# Designing a minibinder for the DnaA C-terminal domain

The target is the chromosomal replication initiator DnaA C-terminal domain-containing protein from *Paracoccus yeei*.

Target sequence: MIAEAFAQVSEETGIPVSSLLAYDRHIDVVAARDAAIRTAHASGATRQQIAQFMGRDWSSVNHAIRKGAQ

Starting binder: SNMSPEEEHAFRATLTIIRFAYAVREGLKKEKWTPEERAALKRRLLELKRRLLGKGYISREEFEKMAKEGIREARKAKNKTLLKILEEVKGA

Every structure and outcome here is a computer prediction, with no laboratory measurement behind it.

## The middle of the binder's first helix

The first round mutates binder leucine 15 to isoleucine, and predicted affinity falls sharply. Both side chains rest against target Glu12 and Thr13. Elsewhere, though, binder Ile18 loses target Asp28 and binder Tyr22 loses target Pro16, while binder Arg19 picks up target Glu12. Isoleucine branches closer to the backbone, which may shift how the helix sits.

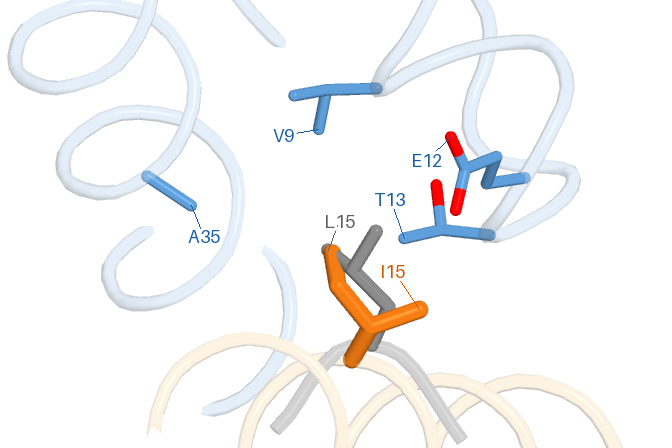
Leucine 15 to isoleucine near target Val9, Glu12, Thr13 and Ala35, with the old side chain gray, the new one orange and target residues blue. Each close-up shows one of several predicted models, with close polar atoms joined by dashes; the text counts only contacts that most of the models share.

Next comes binder arginine 19 to glutamate, which is predicted to bind far worse than the incumbent, the best design so far. Arg19 leans on target Thr13, but the variant cannot be placed reliably. A negative charge near target Glu11 and Glu12 is a plausible cause.

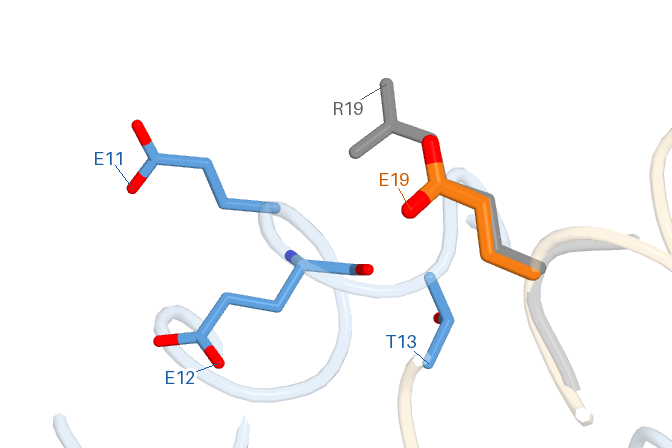
Arginine 19 to glutamate, with target Glu11, Glu12 and Thr13.

## Arginines on either side

With binder arginine 12 changed to glutamine, predicted binding is greatly reduced. Arg12 forms a salt bridge with target Glu12, and the variant has no dependable docking position. Glutamine can donate hydrogen bonds, but apparently makes a poor partner for the carboxylate here.

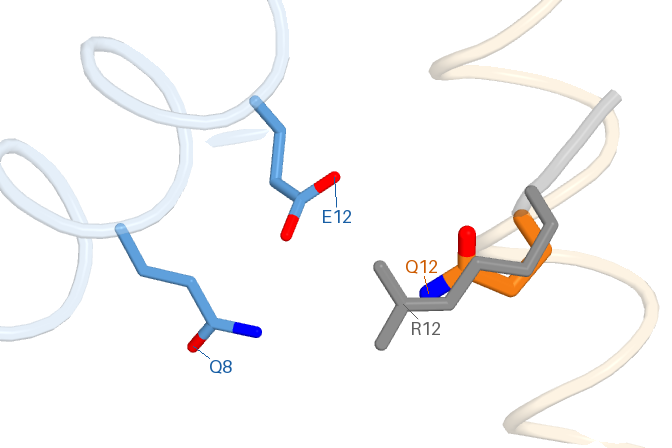
Arginine 12 to glutamine, with target Gln8 and Glu12.

Carrying arginine 25 to histidine, the binder is probably much weaker than the incumbent. Arg25 lies against target His26 and Asp28, hydrogen bonding to the first and forming a salt bridge with the second. The variant's placement is uncertain, perhaps because a shorter, mostly neutral histidine cannot serve both partners.

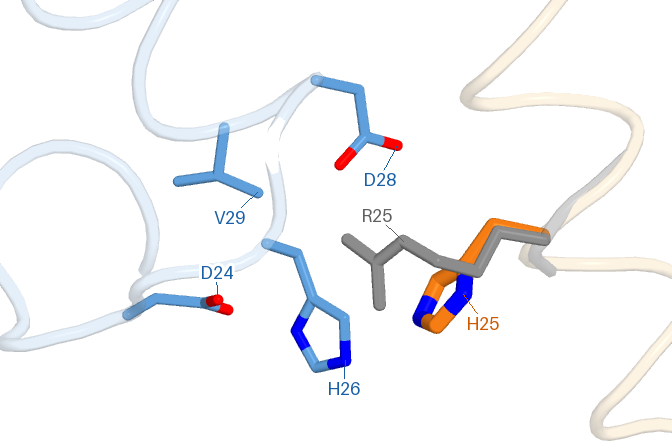
Arginine 25 to histidine, overlaid on the earlier design's pose, with target His26 and Asp28.

Another round examines binder arginine 25 to serine, and modelled binding is severely diminished. Again, no trustworthy complex emerges. Serine has neither the charge to pair with target Asp28 nor, presumably, the reach for His26.

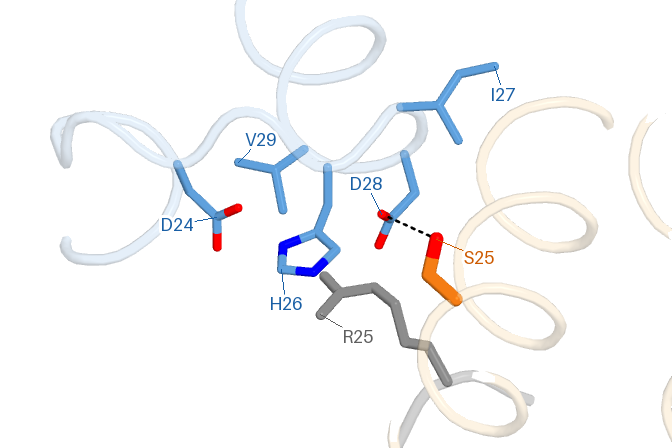
Arginine 25 to serine, with target His26 and Asp28.

## Along the face of the first helix

The form with binder leucine 15 changed to alanine is predicted to perform far worse than the incumbent. It finds no convincing fit, and a lone methyl group probably cannot cover target Glu12 and Thr13 as leucine does. Taken with isoleucine, this suggests that both size and shape matter here.

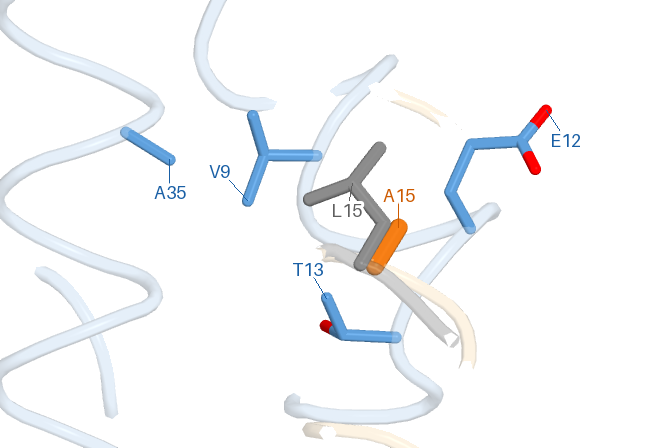
Leucine 15 to alanine, with target Val9, Glu12, Thr13 and Ala35.

When binder phenylalanine 11 to tyrosine, arginine 12 to glutamine and tyrosine 22 to leucine come together, affinity will probably drop steeply. In the incumbent, Phe11 grazes target Gln8 and Thr39, while Tyr22 spreads across target Gly14, Ile15, Pro16 and Asp28. The variant's position is unresolved. Gln12 was already damaging alone, so this round says little about the other two mutations.

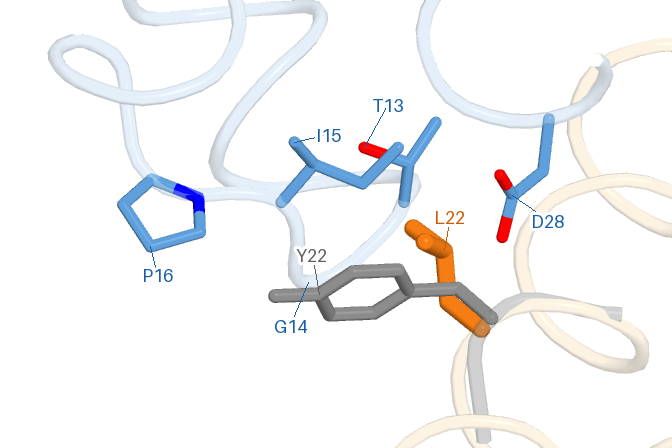
Tyrosine 22 to leucine, overlaid on the earlier design's pose, with target Gly14, Ile15, Pro16 and Asp28.

Next to the incumbent, the variant with binder isoleucine 18 changed to glutamate is expected to bind far worse. Ile18 nestles among target Thr13, Asp28, Ala31 and Ala32, whereas the variant does not dock with any certainty. Burying a carboxylate against two alanines and beside an aspartate is likely to be costly.

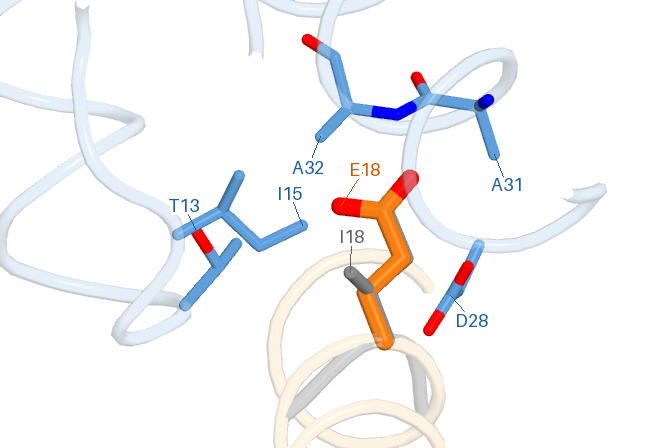
Isoleucine 18 to glutamate, overlaid on the earlier design's pose, with target Thr13, Asp28, Ala31 and Ala32.

With binder phenylalanine 11 to tyrosine applied alone, predicted binding is about the same. Where phenylalanine only brushes the target, tyrosine hydrogen bonds to target Thr39. That bond may simply replace one with water, and the mutation is not kept.

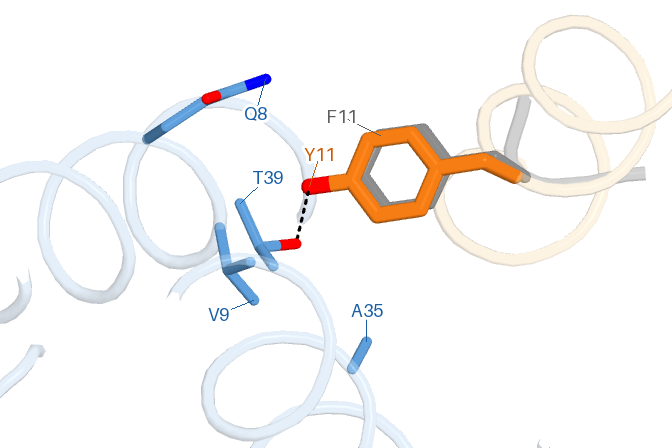
Phenylalanine 11 to tyrosine, with target Gln8, Val9, Ala35 and Thr39.

Carrying arginine 19 to alanine, the binder is probably stronger, and it becomes the new incumbent. Alanine touches target Thr13 just as arginine did, so the contacts do not explain the gain. A small side chain may keep the useful touch without the cost of confining a long, flexible one.

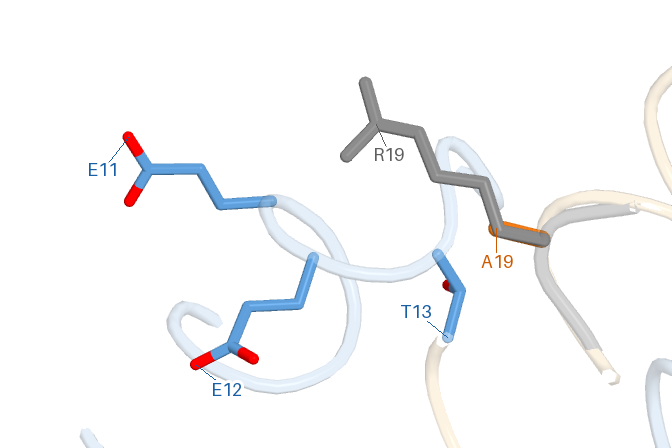
Arginine 19 to alanine, with target Glu11, Glu12 and Thr13.

## Around target His26, Asp28 and Thr13

Here binder arginine 25 to lysine is examined, and predicted binding is greatly weakened. Lysine keeps the salt bridge to target Asp28 but gives up all contact with His26, including the hydrogen bond. Binder Tyr22 also slips off target Pro16 and Asp28. Charge alone seems insufficient: arginine's broad guanidinium group can engage two neighbours at once.

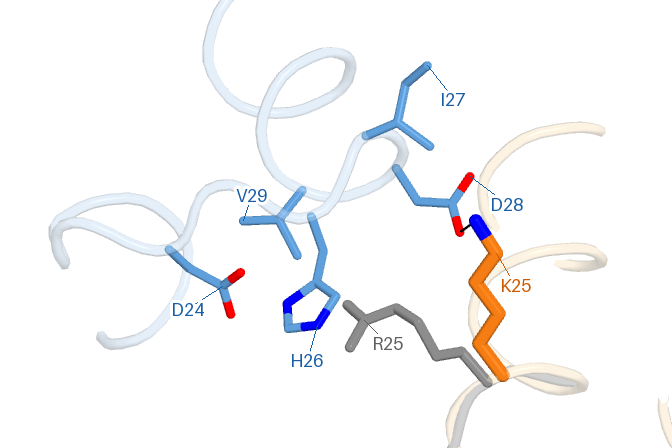
Arginine 25 to lysine, with target His26 and Asp28.

The form combining binder isoleucine 18 to threonine, alanine 19 to leucine and arginine 44 to aspartate is predicted to fare far worse than the incumbent. Its binding position is unclear. Threonine brings a hydroxyl to Ile18's largely nonpolar seat, and leucine adds bulk beside target Thr13. Aspartate puts a negative charge on the second helix, where Arg44 skims target Glu12, Thr13 and Gly14. Any of these could be responsible.

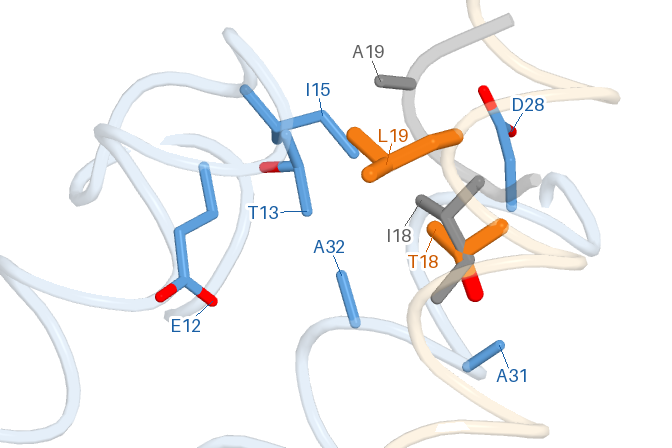
Isoleucine 18 to threonine and alanine 19 to leucine, with target Glu12, Thr13, Asp28, Ala31 and Ala32.

## The rim of the interface

With binder threonine 14 to glutamate, arginine 44 to tyrosine and glutamate 69 to lysine, affinity will probably increase, and all three pass into the incumbent. Thr14 had no steady partner, while Glu14 forms a salt bridge with target Arg38. Tyr44 only grazes target Thr13, and position 69, on the third helix, makes no lasting contact before or after. The salt bridge is an appealing explanation, but this round cannot apportion the credit.

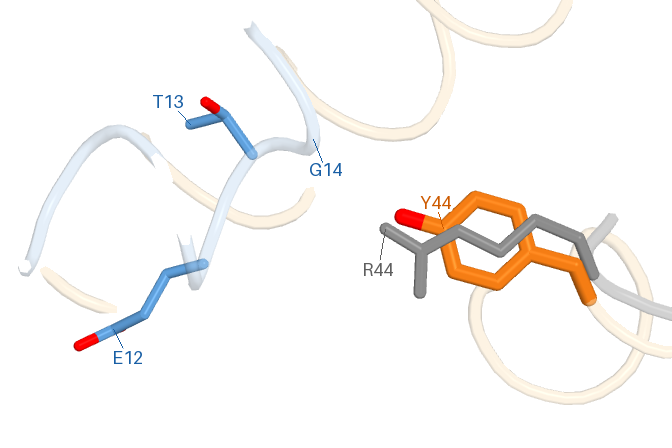
Arginine 44 to tyrosine, with target Glu12, Thr13 and Gly14.

The variant with binder phenylalanine 11 changed to leucine is predicted to bind better, and takes over as incumbent. Phe11 now brushes target Gln8, Val9, Ala35 and Thr39, and leucine retains only the light touches on the last two. Meanwhile, binder Met3 comes to rest on target Ala42. Removing the ring may let the binder's N-terminus settle closer.

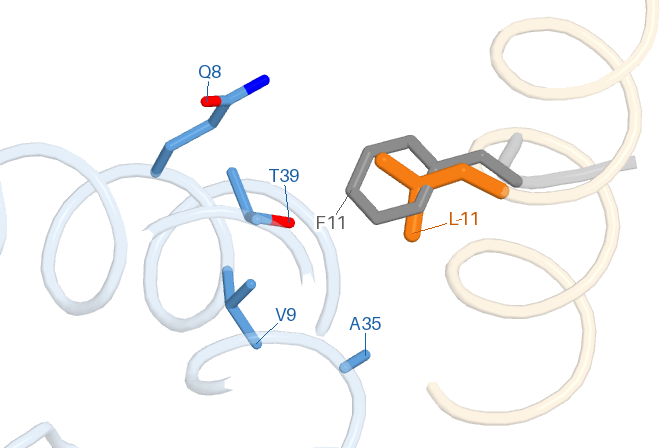
Phenylalanine 11 to leucine, with target Gln8, Val9, Ala35 and Thr39.

With binder tyrosine 44 changed to leucine, expected binding is drastically reduced. Tyr44 makes only glancing contact with target Thr13 and Gly14, yet the variant has no reliable placement. Such slight contacts do not account for so large an effect, and the tyrosine may instead help brace the binder's own helices.

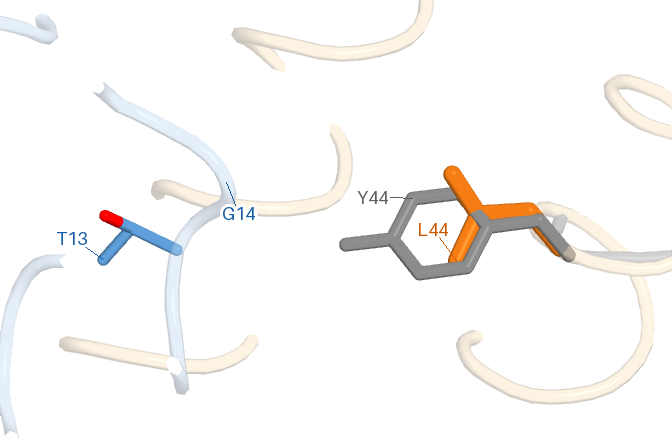
Tyrosine 44 to leucine, overlaid on the earlier design's pose, with target Thr13 and Gly14.

## Around target Arg38 and Glu12

Carrying glutamate 14 to arginine, isoleucine 18 to valine and tyrosine 22 to histidine, the binder is probably weaker than the incumbent. Arg14 replaces the salt bridge with a like charge beside target Arg38. Val18 holds target Thr13 and Asp28 but no longer reaches Ala31 or Ala32. His22 keeps target Ile15 and adds a hydrogen bond to Asp28, but loses Gly14.

The neighbours shift too. Binder Leu11 and Leu15 settle against target Ala35, Leu15 leaves target Glu12, and binder Arg25 loses its hydrogen bond to target His26. Repulsion and thinner packing could both contribute.

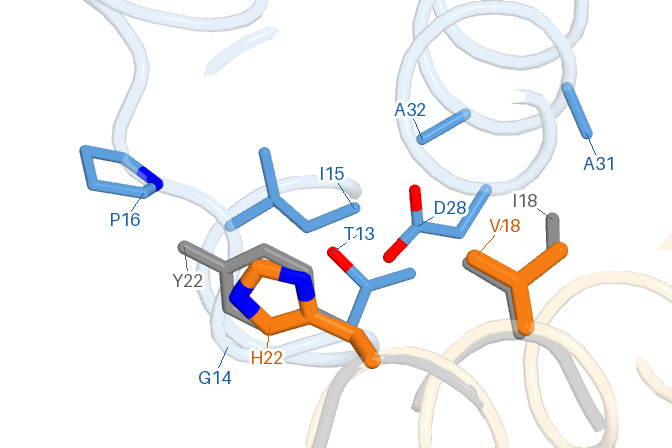
Tyrosine 22 to histidine and isoleucine 18 to valine, with target Thr13, Gly14, Ile15, Asp28, Ala31 and Ala32.

This round examines binder serine 1 to isoleucine, glutamate 14 to glutamine and alanine 19 to serine, and predicted binding is sharply diminished. Ile1 loses serine's faint contact with target Ala42 and Ser43, and Gln14 offers target Arg38 a hydrogen bond in place of a salt bridge. Ser19 trades its contact with target Thr13 for a hydrogen bond to the backbone of target Glu12, and binder Leu15 also leaves Thr13. The new bonds apparently do not repay the lost charge pairing and packing, though no single mutation can be blamed.

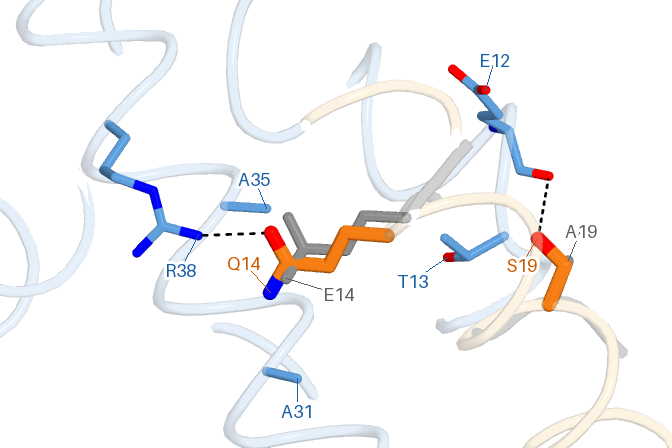
Glutamate 14 to glutamine and alanine 19 to serine, with target Glu12, Thr13 and Arg38.

The form with binder arginine 12 changed to histidine is predicted to perform on a par with the incumbent, and is not kept. A hydrogen bond to target Glu12 replaces arginine's salt bridge and packing there, and binder Met3 gains contact with target Thr39. A full positive charge therefore seems dispensable at this stage. Glutamine was tried in the starting design, so either the side chain or its changed surroundings could explain the difference.

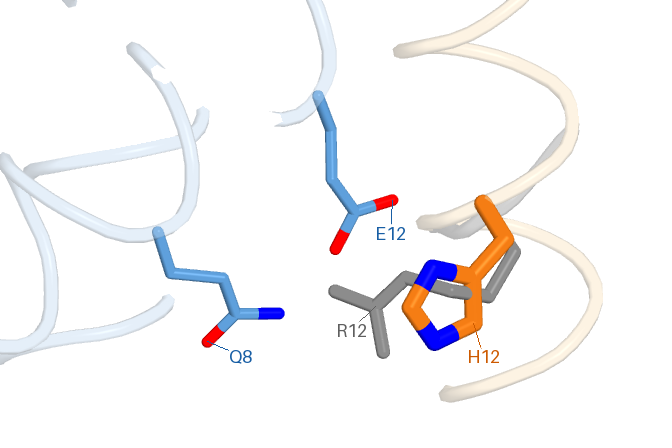
Arginine 12 to histidine, with target Gln8 and Glu12.

## What this target wants from a binder

The best design carries phenylalanine 11 to leucine, threonine 14 to glutamate, arginine 19 to alanine, arginine 44 to tyrosine and glutamate 69 to lysine. It is predicted to bind far better than the starting design, with a confidently modelled interface.

Final binder: SNMSPEEEHALRAELTIIAFAYAVREGLKKEKWTPEERAALKRYLLELKRRLLGKGYISREEFEKMAKKGIREARKAKNKTLLKILEEVKGA

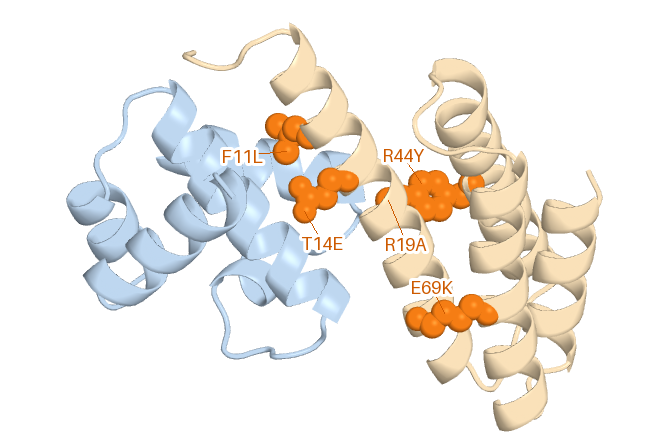
The final complex, with the target pale blue, the binder pale orange and side chains that differ from the start as orange spheres.

The predictions favor a first helix with a snug, nonpolar centre. Binder Leu15 covers target Val9, Glu12 and Thr13, and binder Ile18 fills the patch formed by target Thr13, Asp28, Ala31 and Ala32. Small Ala19 suits the spot beside target Thr13. Binder Tyr22 lies over target Gly14, Ile15 and Asp28, although it was never changed alone.

Around that centre, they favor well-matched polar partners: arginine at binder position 25 for target His26 and Asp28, arginine or histidine at 12 for target Glu12, and probably glutamate at 14 for target Arg38. At the rim, leucine is preferred to an aromatic ring at 11, and tyrosine to leucine at 44. In the final model, binder Met3 rests on target Ala42, which also forms a backbone hydrogen bond with binder Asn2.

The predictions argue against acids at binder positions 18 and 19, shrinking or reshaping Leu15, glutamine at 12, and replacing Arg25, even with lysine. They also give no reason to add a hydrogen bond at the expense of close packing or a salt bridge.